Interviewer: The binder covers a mostly helical surface of an archaeal 2-hydroxyacyl-CoA dehydratase, where hydrophobic side chains lie among charged ones.

The target sequence is: MAERLLPSDDPVAEQVLEWTIQRDSQDVRQLMRWLERSDGRKDRMTLLARANDLIEEIHHAMRRLDELR

The binder, a nanobody, starts as: ELQLVESGGGLVQAGGSLTVSCAASGRTIGIYAMGWSRQAPGKERELVAVILPSGSTAYADTVKGRFTISRDNAKNTLYLQMNSLKPEDTAMYYCAAFDFGEEVKVYWGQGTQVTVSG

Structure prediction before any mutation:
Amino acid sequence: MAERLLPSDDPVAEQVLEWTIQRDSQDVRQLMRWLERSDGRKDRMTLLARANDLIEEIHHAMRRLDELR
Amino acid sequence: ELQLVESGGGLVQAGGSLTVSCAASGRTIGIYAMGWSRQAPGKERELVAVILPSGSTAYADTVKGRFTISRDNAKNTLYLQMNSLKPEDTAMYYCAAFDFGEEVKVYWGQGTQVTVSG
Repeated sequence: MAERLLPSDDPVAEQVLEWTIQRDSQDVRQLMRWLERSDGRKDRMTLLARANDLIEEIHHAMRRLDELR
Repeated sequence: ELQLVESGGGLVQAGGSLTVSCAASGRTIGIYAMGWSRQAPGKERELVAVILPSGSTAYADTVKGRFTISRDNAKNTLYLQMNSLKPEDTAMYYCAAFDFGEEVKVYWGQGTQVTVSG
């Protein structure tokens, strides 16, 4: 049976959430740079949709961090 | 209930490569953040790589450029490709699933031993 949340698990879970915020923020930055240089509507919408997904993931991670802290 | 089983560990020479796998059963893994942690004797467990539901990945500085985490949702399996292995990479490697729903839950496997000689 897999372990649920243990005291020793909180630091690892927090670290995953922090890494999520850091990585997704870097990816959003790169997507905005590509968006700035793109010149097709379909390409722009694709880049924007991906950035929105990452921003939602960042928000979720921040809420979960608040619960752990 | 989600169960995780690691495999693929073994003995490898420094500079070599090895892939470890984590087979999941009971639930699909696509909704979880998945990761690999390692623990050497006398040390605390160290998170080395994660892959998020979005597909984004992140790595500990000590393994960046050498390790690659990946996931095959159709096979319900997580992988860690380890290249340019060093003796310092010797550890028990554990697969983990992080359920960040209403309550944070972490599911761990039993681990697979990786030993790097030389």

How do they fit together?

Designer: Every structure and outcome here comes from a prediction, not a measurement, so real binding may differ. Numbering is sequential along each chain and follows no antibody scheme. The binder's CDR2 loop and nearby framework cover target V16, W19 and T20, while CDR3 reaches from target L5 and V12 across to H60 and R64.

Interviewer: The starting design is our running best. What happens with V50G and S56G, both in CDR2?

Designer: The pair is predicted to impair binding. Binder V50 originally rests against target V16 and W19, and binder S56 hydrogen-bonds to target D24. The variant has no reliable placement. Glycine removes both side chains and loosens the backbone, so either mutation could be responsible.

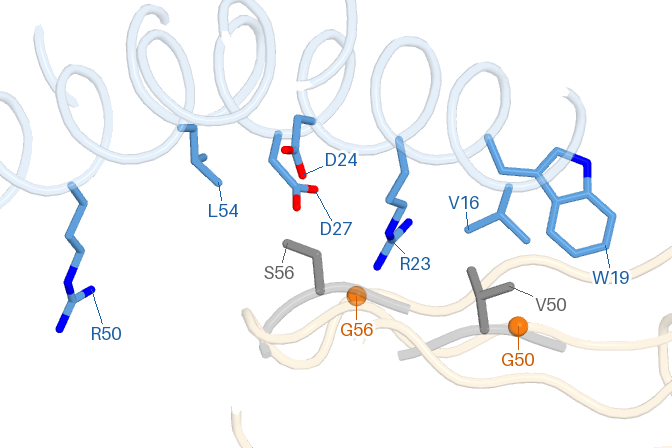
S56G and V50G are shown near target V16, W19 and D24, with old side chains gray, new ones orange and target residues blue. The close-ups each come from a single predicted structure, whose polar contacts are dashed; the discussion ignores those that don't recur across predictions.

Interviewer: And V50G with F100P in CDR3?

Designer: That comes out far behind in the prediction. Binder F100 lies against target V16, L17 and R64, and its backbone hydrogen-bonds to target H60. The new contacts are uncertain, but proline removes the aromatic ring and constrains the backbone, plausibly compounding the loss of valine.

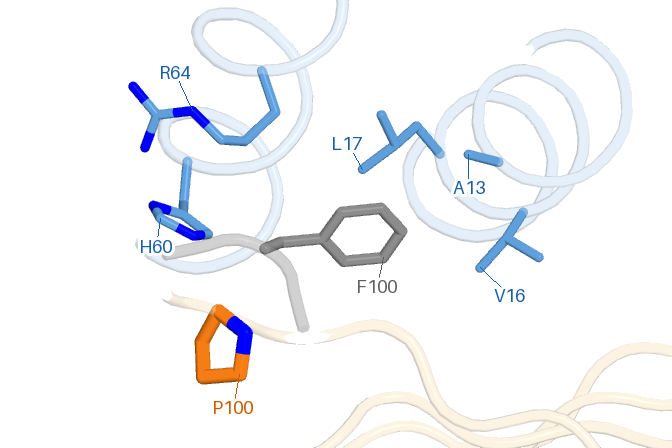
F100P is laid onto the earlier design's pose, near target V16, L17, H60 and R64.

Interviewer: What about S56V and Y59R in CDR2?

Designer: They are predicted to impair binding. Valine cannot make serine's hydrogen bond to target D24, and arginine puts a charge where binder Y59 grazes target W19. With no dependable pose for the variant, these remain possible explanations.

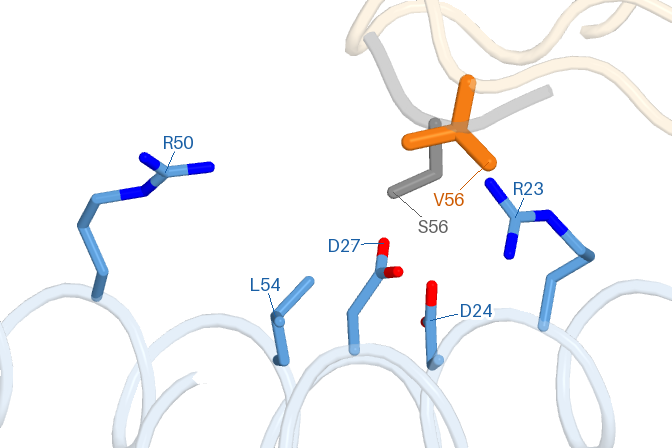
S56V appears beside target R23, D24 and D27.

Interviewer: How does Y107K in CDR3 fare?

Designer: It comes out behind in the prediction. Binder Y107 only brushes target E3, and the variant cannot be placed with confidence. Lysine might seem suited to a nearby glutamate, so the contacts do not explain the loss.

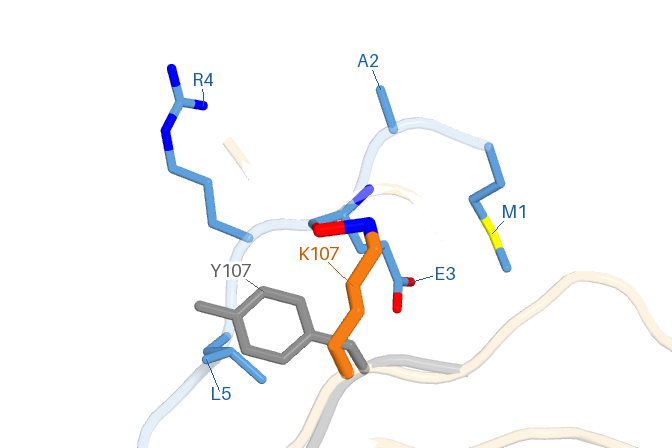
Y107K is shown with target residues M1 through L5.

Interviewer: What does A58V in CDR2 do with G101S in CDR3?

Designer: This step is predicted to improve binding and becomes the running best. Binder A58 touches only target W19, whereas the larger valine also reaches target R23. Binder S101 lightly touches target H60 and R64, where glycine grazes only R64.

Binder L52 and S56 also settle against target R23, and binder F100 gains a backbone hydrogen bond to target R64. In exchange, CDR2 loses contacts with target R50 and E57. Fuller packing and a less flexible CDR3 could both help, so neither mutation gets sole credit.

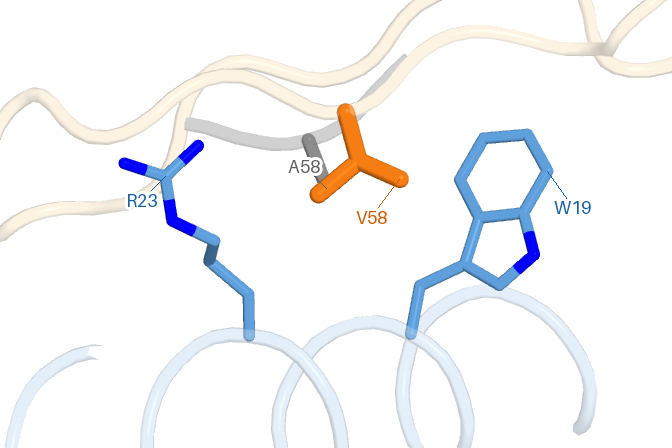
A58V is shown beside target W19 and R23.

Interviewer: With those carried forward, what about Y32F in CDR1?

Designer: Predicted binding is about the same, and the mutation is not kept. Neither ring makes steady contact with the target, so the hydroxyl probably matters little.

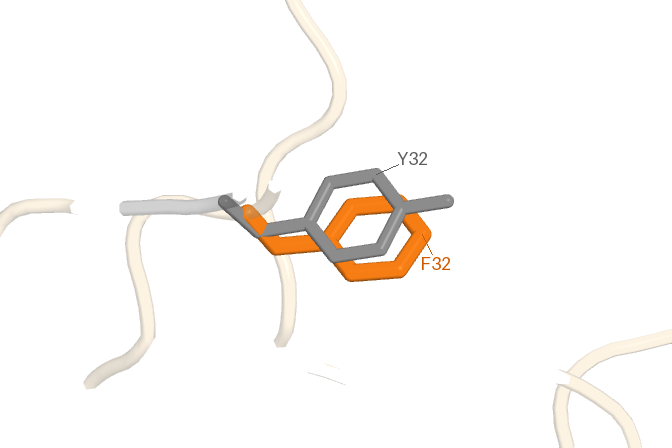
Y32F is shown with no target residue close enough to draw.

Interviewer: And V50Y with S101Y?

Designer: They are predicted to impair binding severely. Binder Y50 still meets target V16 and W19, while binder Y101 leans on target H60 and makes a backbone hydrogen bond to R64. These contacts do not explain so large a drop, though bulky rings may fit poorly where small side chains sat.

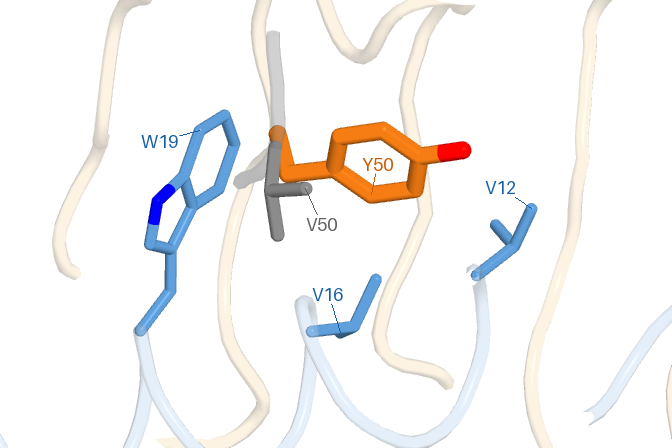
V50Y appears with target V12, V16 and W19.

Interviewer: What comes of F98W and F100M in CDR3?

Designer: The variant falls far behind in the prediction. Binder F98 covers target V12, A13 and V16, next to the patch under binder F100. No trustworthy pose emerges after the change. Tryptophan may be too large, and flexible methionine may be a poor substitute for a flat ring.

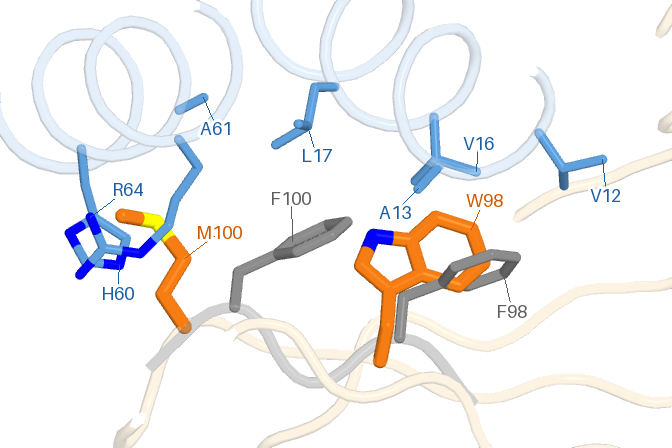
F98W and F100M are laid onto the earlier design's pose, near target V12, A13, V16 and L17.

Interviewer: How about E102D, in the same loop?

Designer: It comes out level in the prediction and is not kept. Both residues hydrogen-bond to target R64 through the backbone and carry the same charge, which may be why shortening the side chain is tolerated.

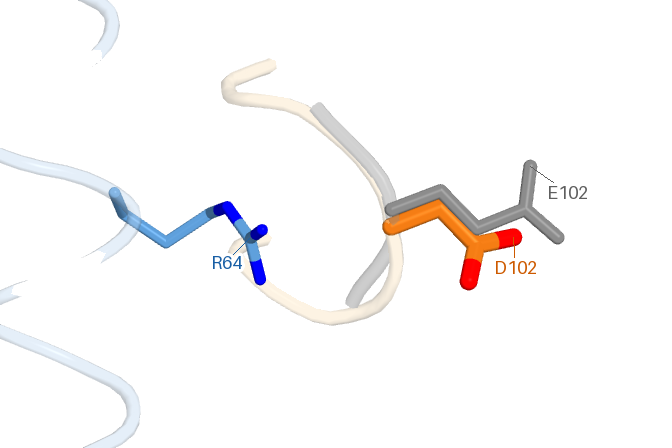
E102D is shown next to target R64.

Interviewer: What follows from P53Y and S56K in CDR2?

Designer: They are predicted to impair binding. Binder position 53 only skims target E57 either way. In the running best, binder S56 lies against target R23 and now hydrogen-bonds to target D27. Lysine makes a salt bridge with that aspartate but brings positive charge close to the arginine, which may outweigh the gain.

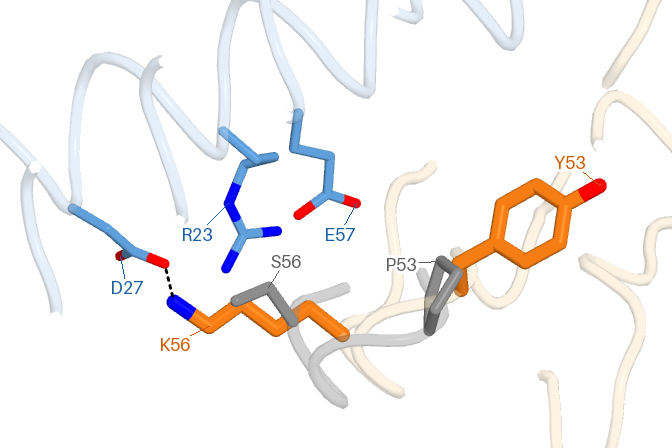
S56K and P53Y appear with target R23, D27 and E57.

Interviewer: And S56D together with V58I?

Designer: That pair comes out behind in the prediction. Binder D56 has the mirror-image problem, forming a salt bridge with target R23 while sitting near the negative D27. Binder I58 keeps target W19 but loses R23, and binder L52 loses target T20 and R23. Repulsion, poorer packing or both could be responsible.

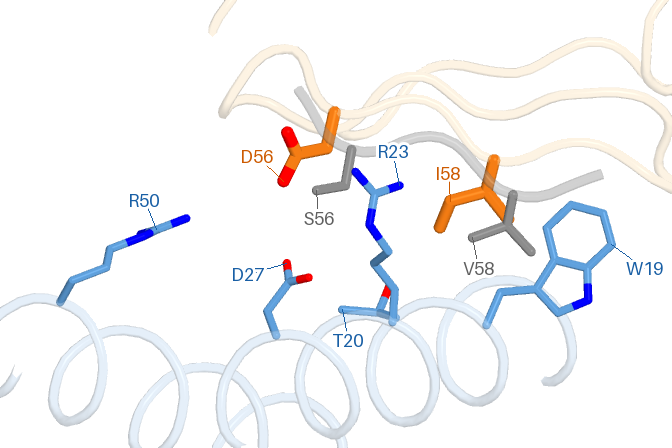
S56D and V58I are shown near target W19, T20, R23 and D27.

Interviewer: What about S56R with V58N?

Designer: This step is also predicted to impair binding. Binder R56 stays against target R23 and forms a salt bridge with D27. Binder N58 still touches target W19 but trades packing against R23 for a hydrogen bond. Polar groups must shed water to make such contacts, and here they may not repay that cost.

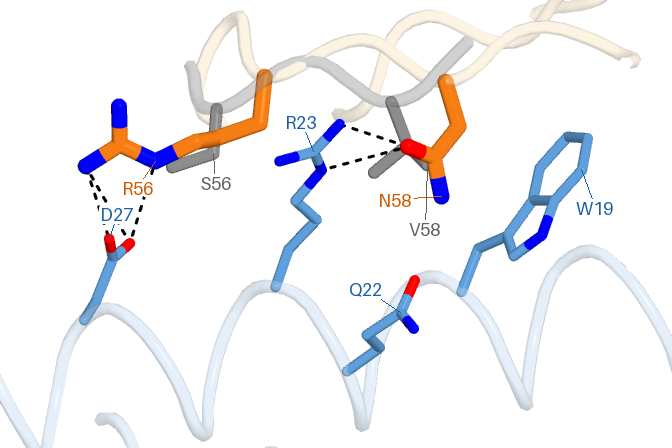
S56R and V58N appear beside target W19, R23 and D27.

Interviewer: How do F100M and S101N do?

Designer: They come out far behind in the prediction. The binder loses the ring that covers target V16 and L17, and its placement becomes uncertain. Both variants containing F100M fare very poorly, which casts suspicion on it, although it never appears alone.

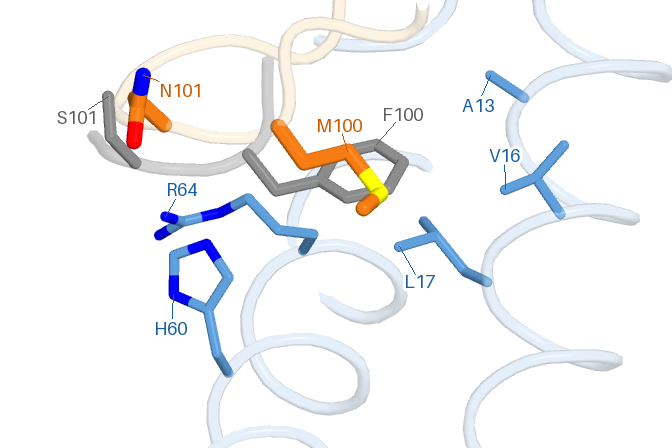
F100M and S101N are shown with target V16, L17, H60 and R64.

Interviewer: And T57Q in CDR2 with F100S?

Designer: The combination is predicted to impair binding. Binder Q57 keeps threonine's backbone hydrogen bond to target R23. Binder S100 retains the backbone bonds to target H60 and R64 and adds a side-chain bond to H60, but no longer covers V16 and L17. The added bond may not make up for lost hydrophobic contact.

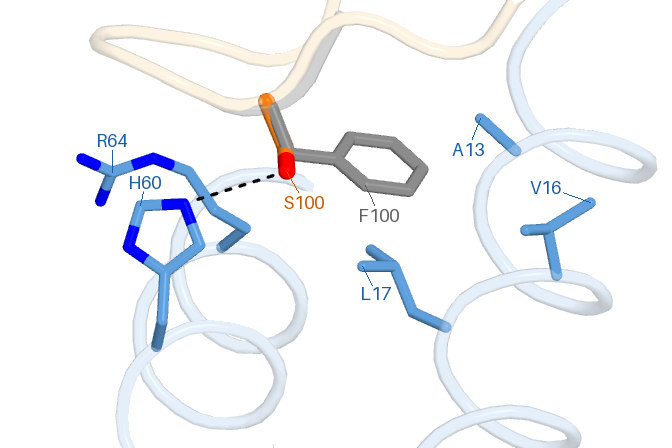
F100S appears near target V16, L17, H60 and R64.

Interviewer: What does A33T in CDR1 do?

Designer: It comes out ahead in the prediction and joins the running best. Alanine and threonine both just graze target V16. In the binder's framework, A60 gains contact with target W19, while W108 stops packing against target D9. A subtle shift in seating is possible, but the direct contacts do not explain the gain.

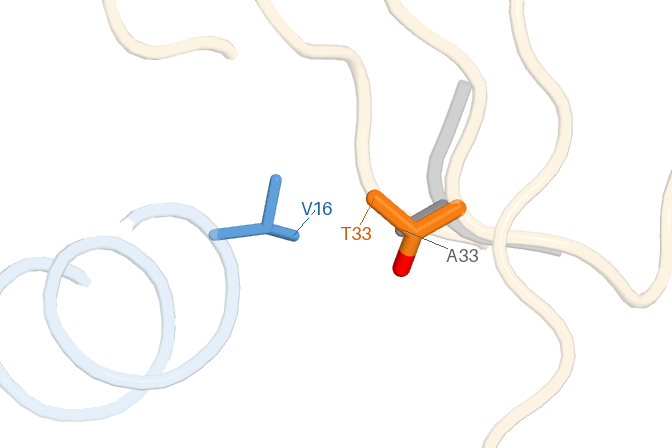
A33T is shown beside target V16.

Interviewer: From there, what about Y107F?

Designer: Predicted binding is essentially unchanged, so tyrosine stays. Phenylalanine rests against target E3, where tyrosine brushes A2 and E3. Given the earlier result with lysine, the ring may matter more than its hydroxyl.

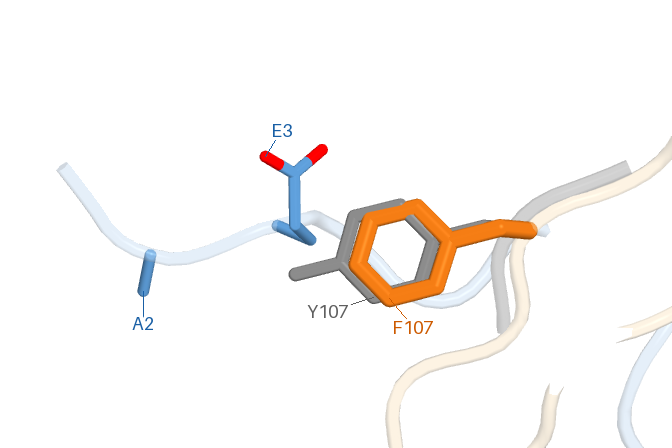
Y107F appears with target A2 and E3.

Interviewer: And G30S in CDR1 with E103G in CDR3?

Designer: They come out about even in the prediction, and the running best stands. Binder position 30 has no steady target contact either way. Binder E103 only skims target R64 and E67. Its replacement makes a backbone hydrogen bond to that arginine as binder E102 loses its own, possibly an even trade.

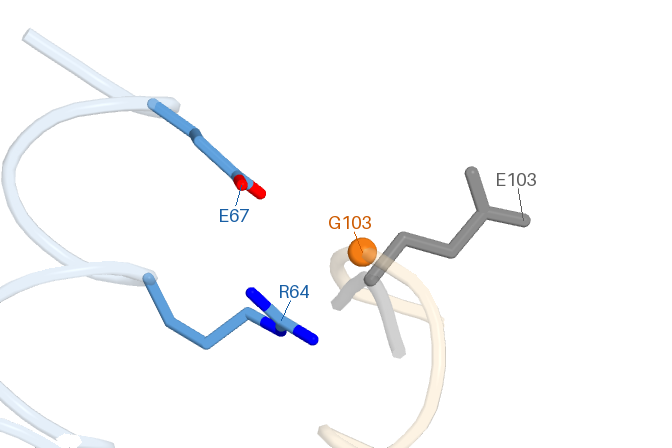
E103G is shown near target R64 and E67.

Interviewer: What happens when G30S is paired with P53L?

Designer: This step is predicted to improve binding, and both mutations are kept. Binder S30 still makes no steady contact, while binder L53 just reaches target E57, where proline in the running best has no steady contact. So faint a touch explains little. Replacing glycine and proline may alter the loops' shapes, but neither mutation is isolated.

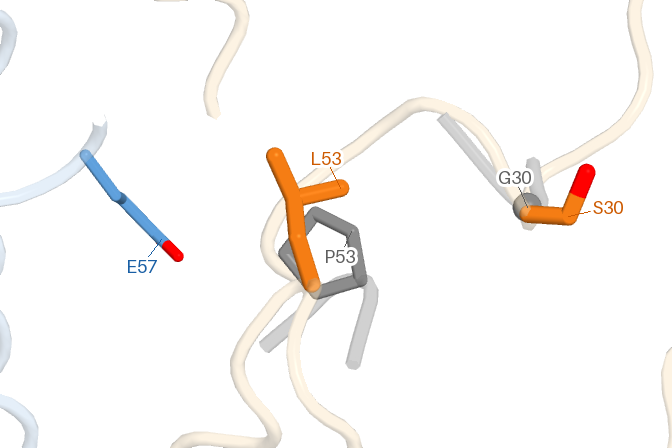
P53L and G30S are shown with target E57.

Interviewer: Which design is best overall?

Designer: The one carrying G30S, A33T, P53L, A58V and G101S. It comes out far ahead of the start in the prediction, with a confidently modelled interface.

Its sequence is: ELQLVESGGGLVQAGGSLTVSCAASGRTISIYTMGWSRQAPGKERELVAVILLSGSTVYADTVKGRFTISRDNAKNTLYLQMNSLKPEDTAMYYCAAFDFSEEVKVYWGQGTQVTVSG

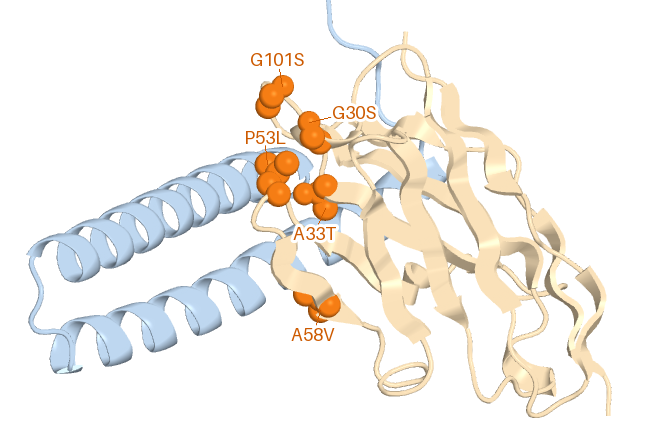
The whole final complex shows the target in pale blue and the binder in pale orange, with side chains that differ from the start as orange spheres.

Interviewer: So what does this target want from a binder?

Designer: The predictions favor well-fitted hydrophobic cover over target V12, A13, V16, L17 and W19. On the binder, that means phenylalanine at 98 and 100 and valine at 50 and 58, supported by framework L47 and W108. Around that core, they favor keeping the hydrogen bonds from binder T57 to target R23, binder F100 to target H60 and R64, and binder W108 to target D9.

Binder position 56, between oppositely charged target R23 and D27, appears best served by a small, neutral serine. At the binder's edges, the predictions favor threonine at 33, an aromatic ring at 107, and S30 together with L53.

They disfavor variants that replace the binder's central phenylalanines, put glycine or tyrosine at 50, or add charge at 56 even when a salt bridge forms, though those lessons all come from paired mutations. The predicted gains come from modest changes around an intact hydrophobic core.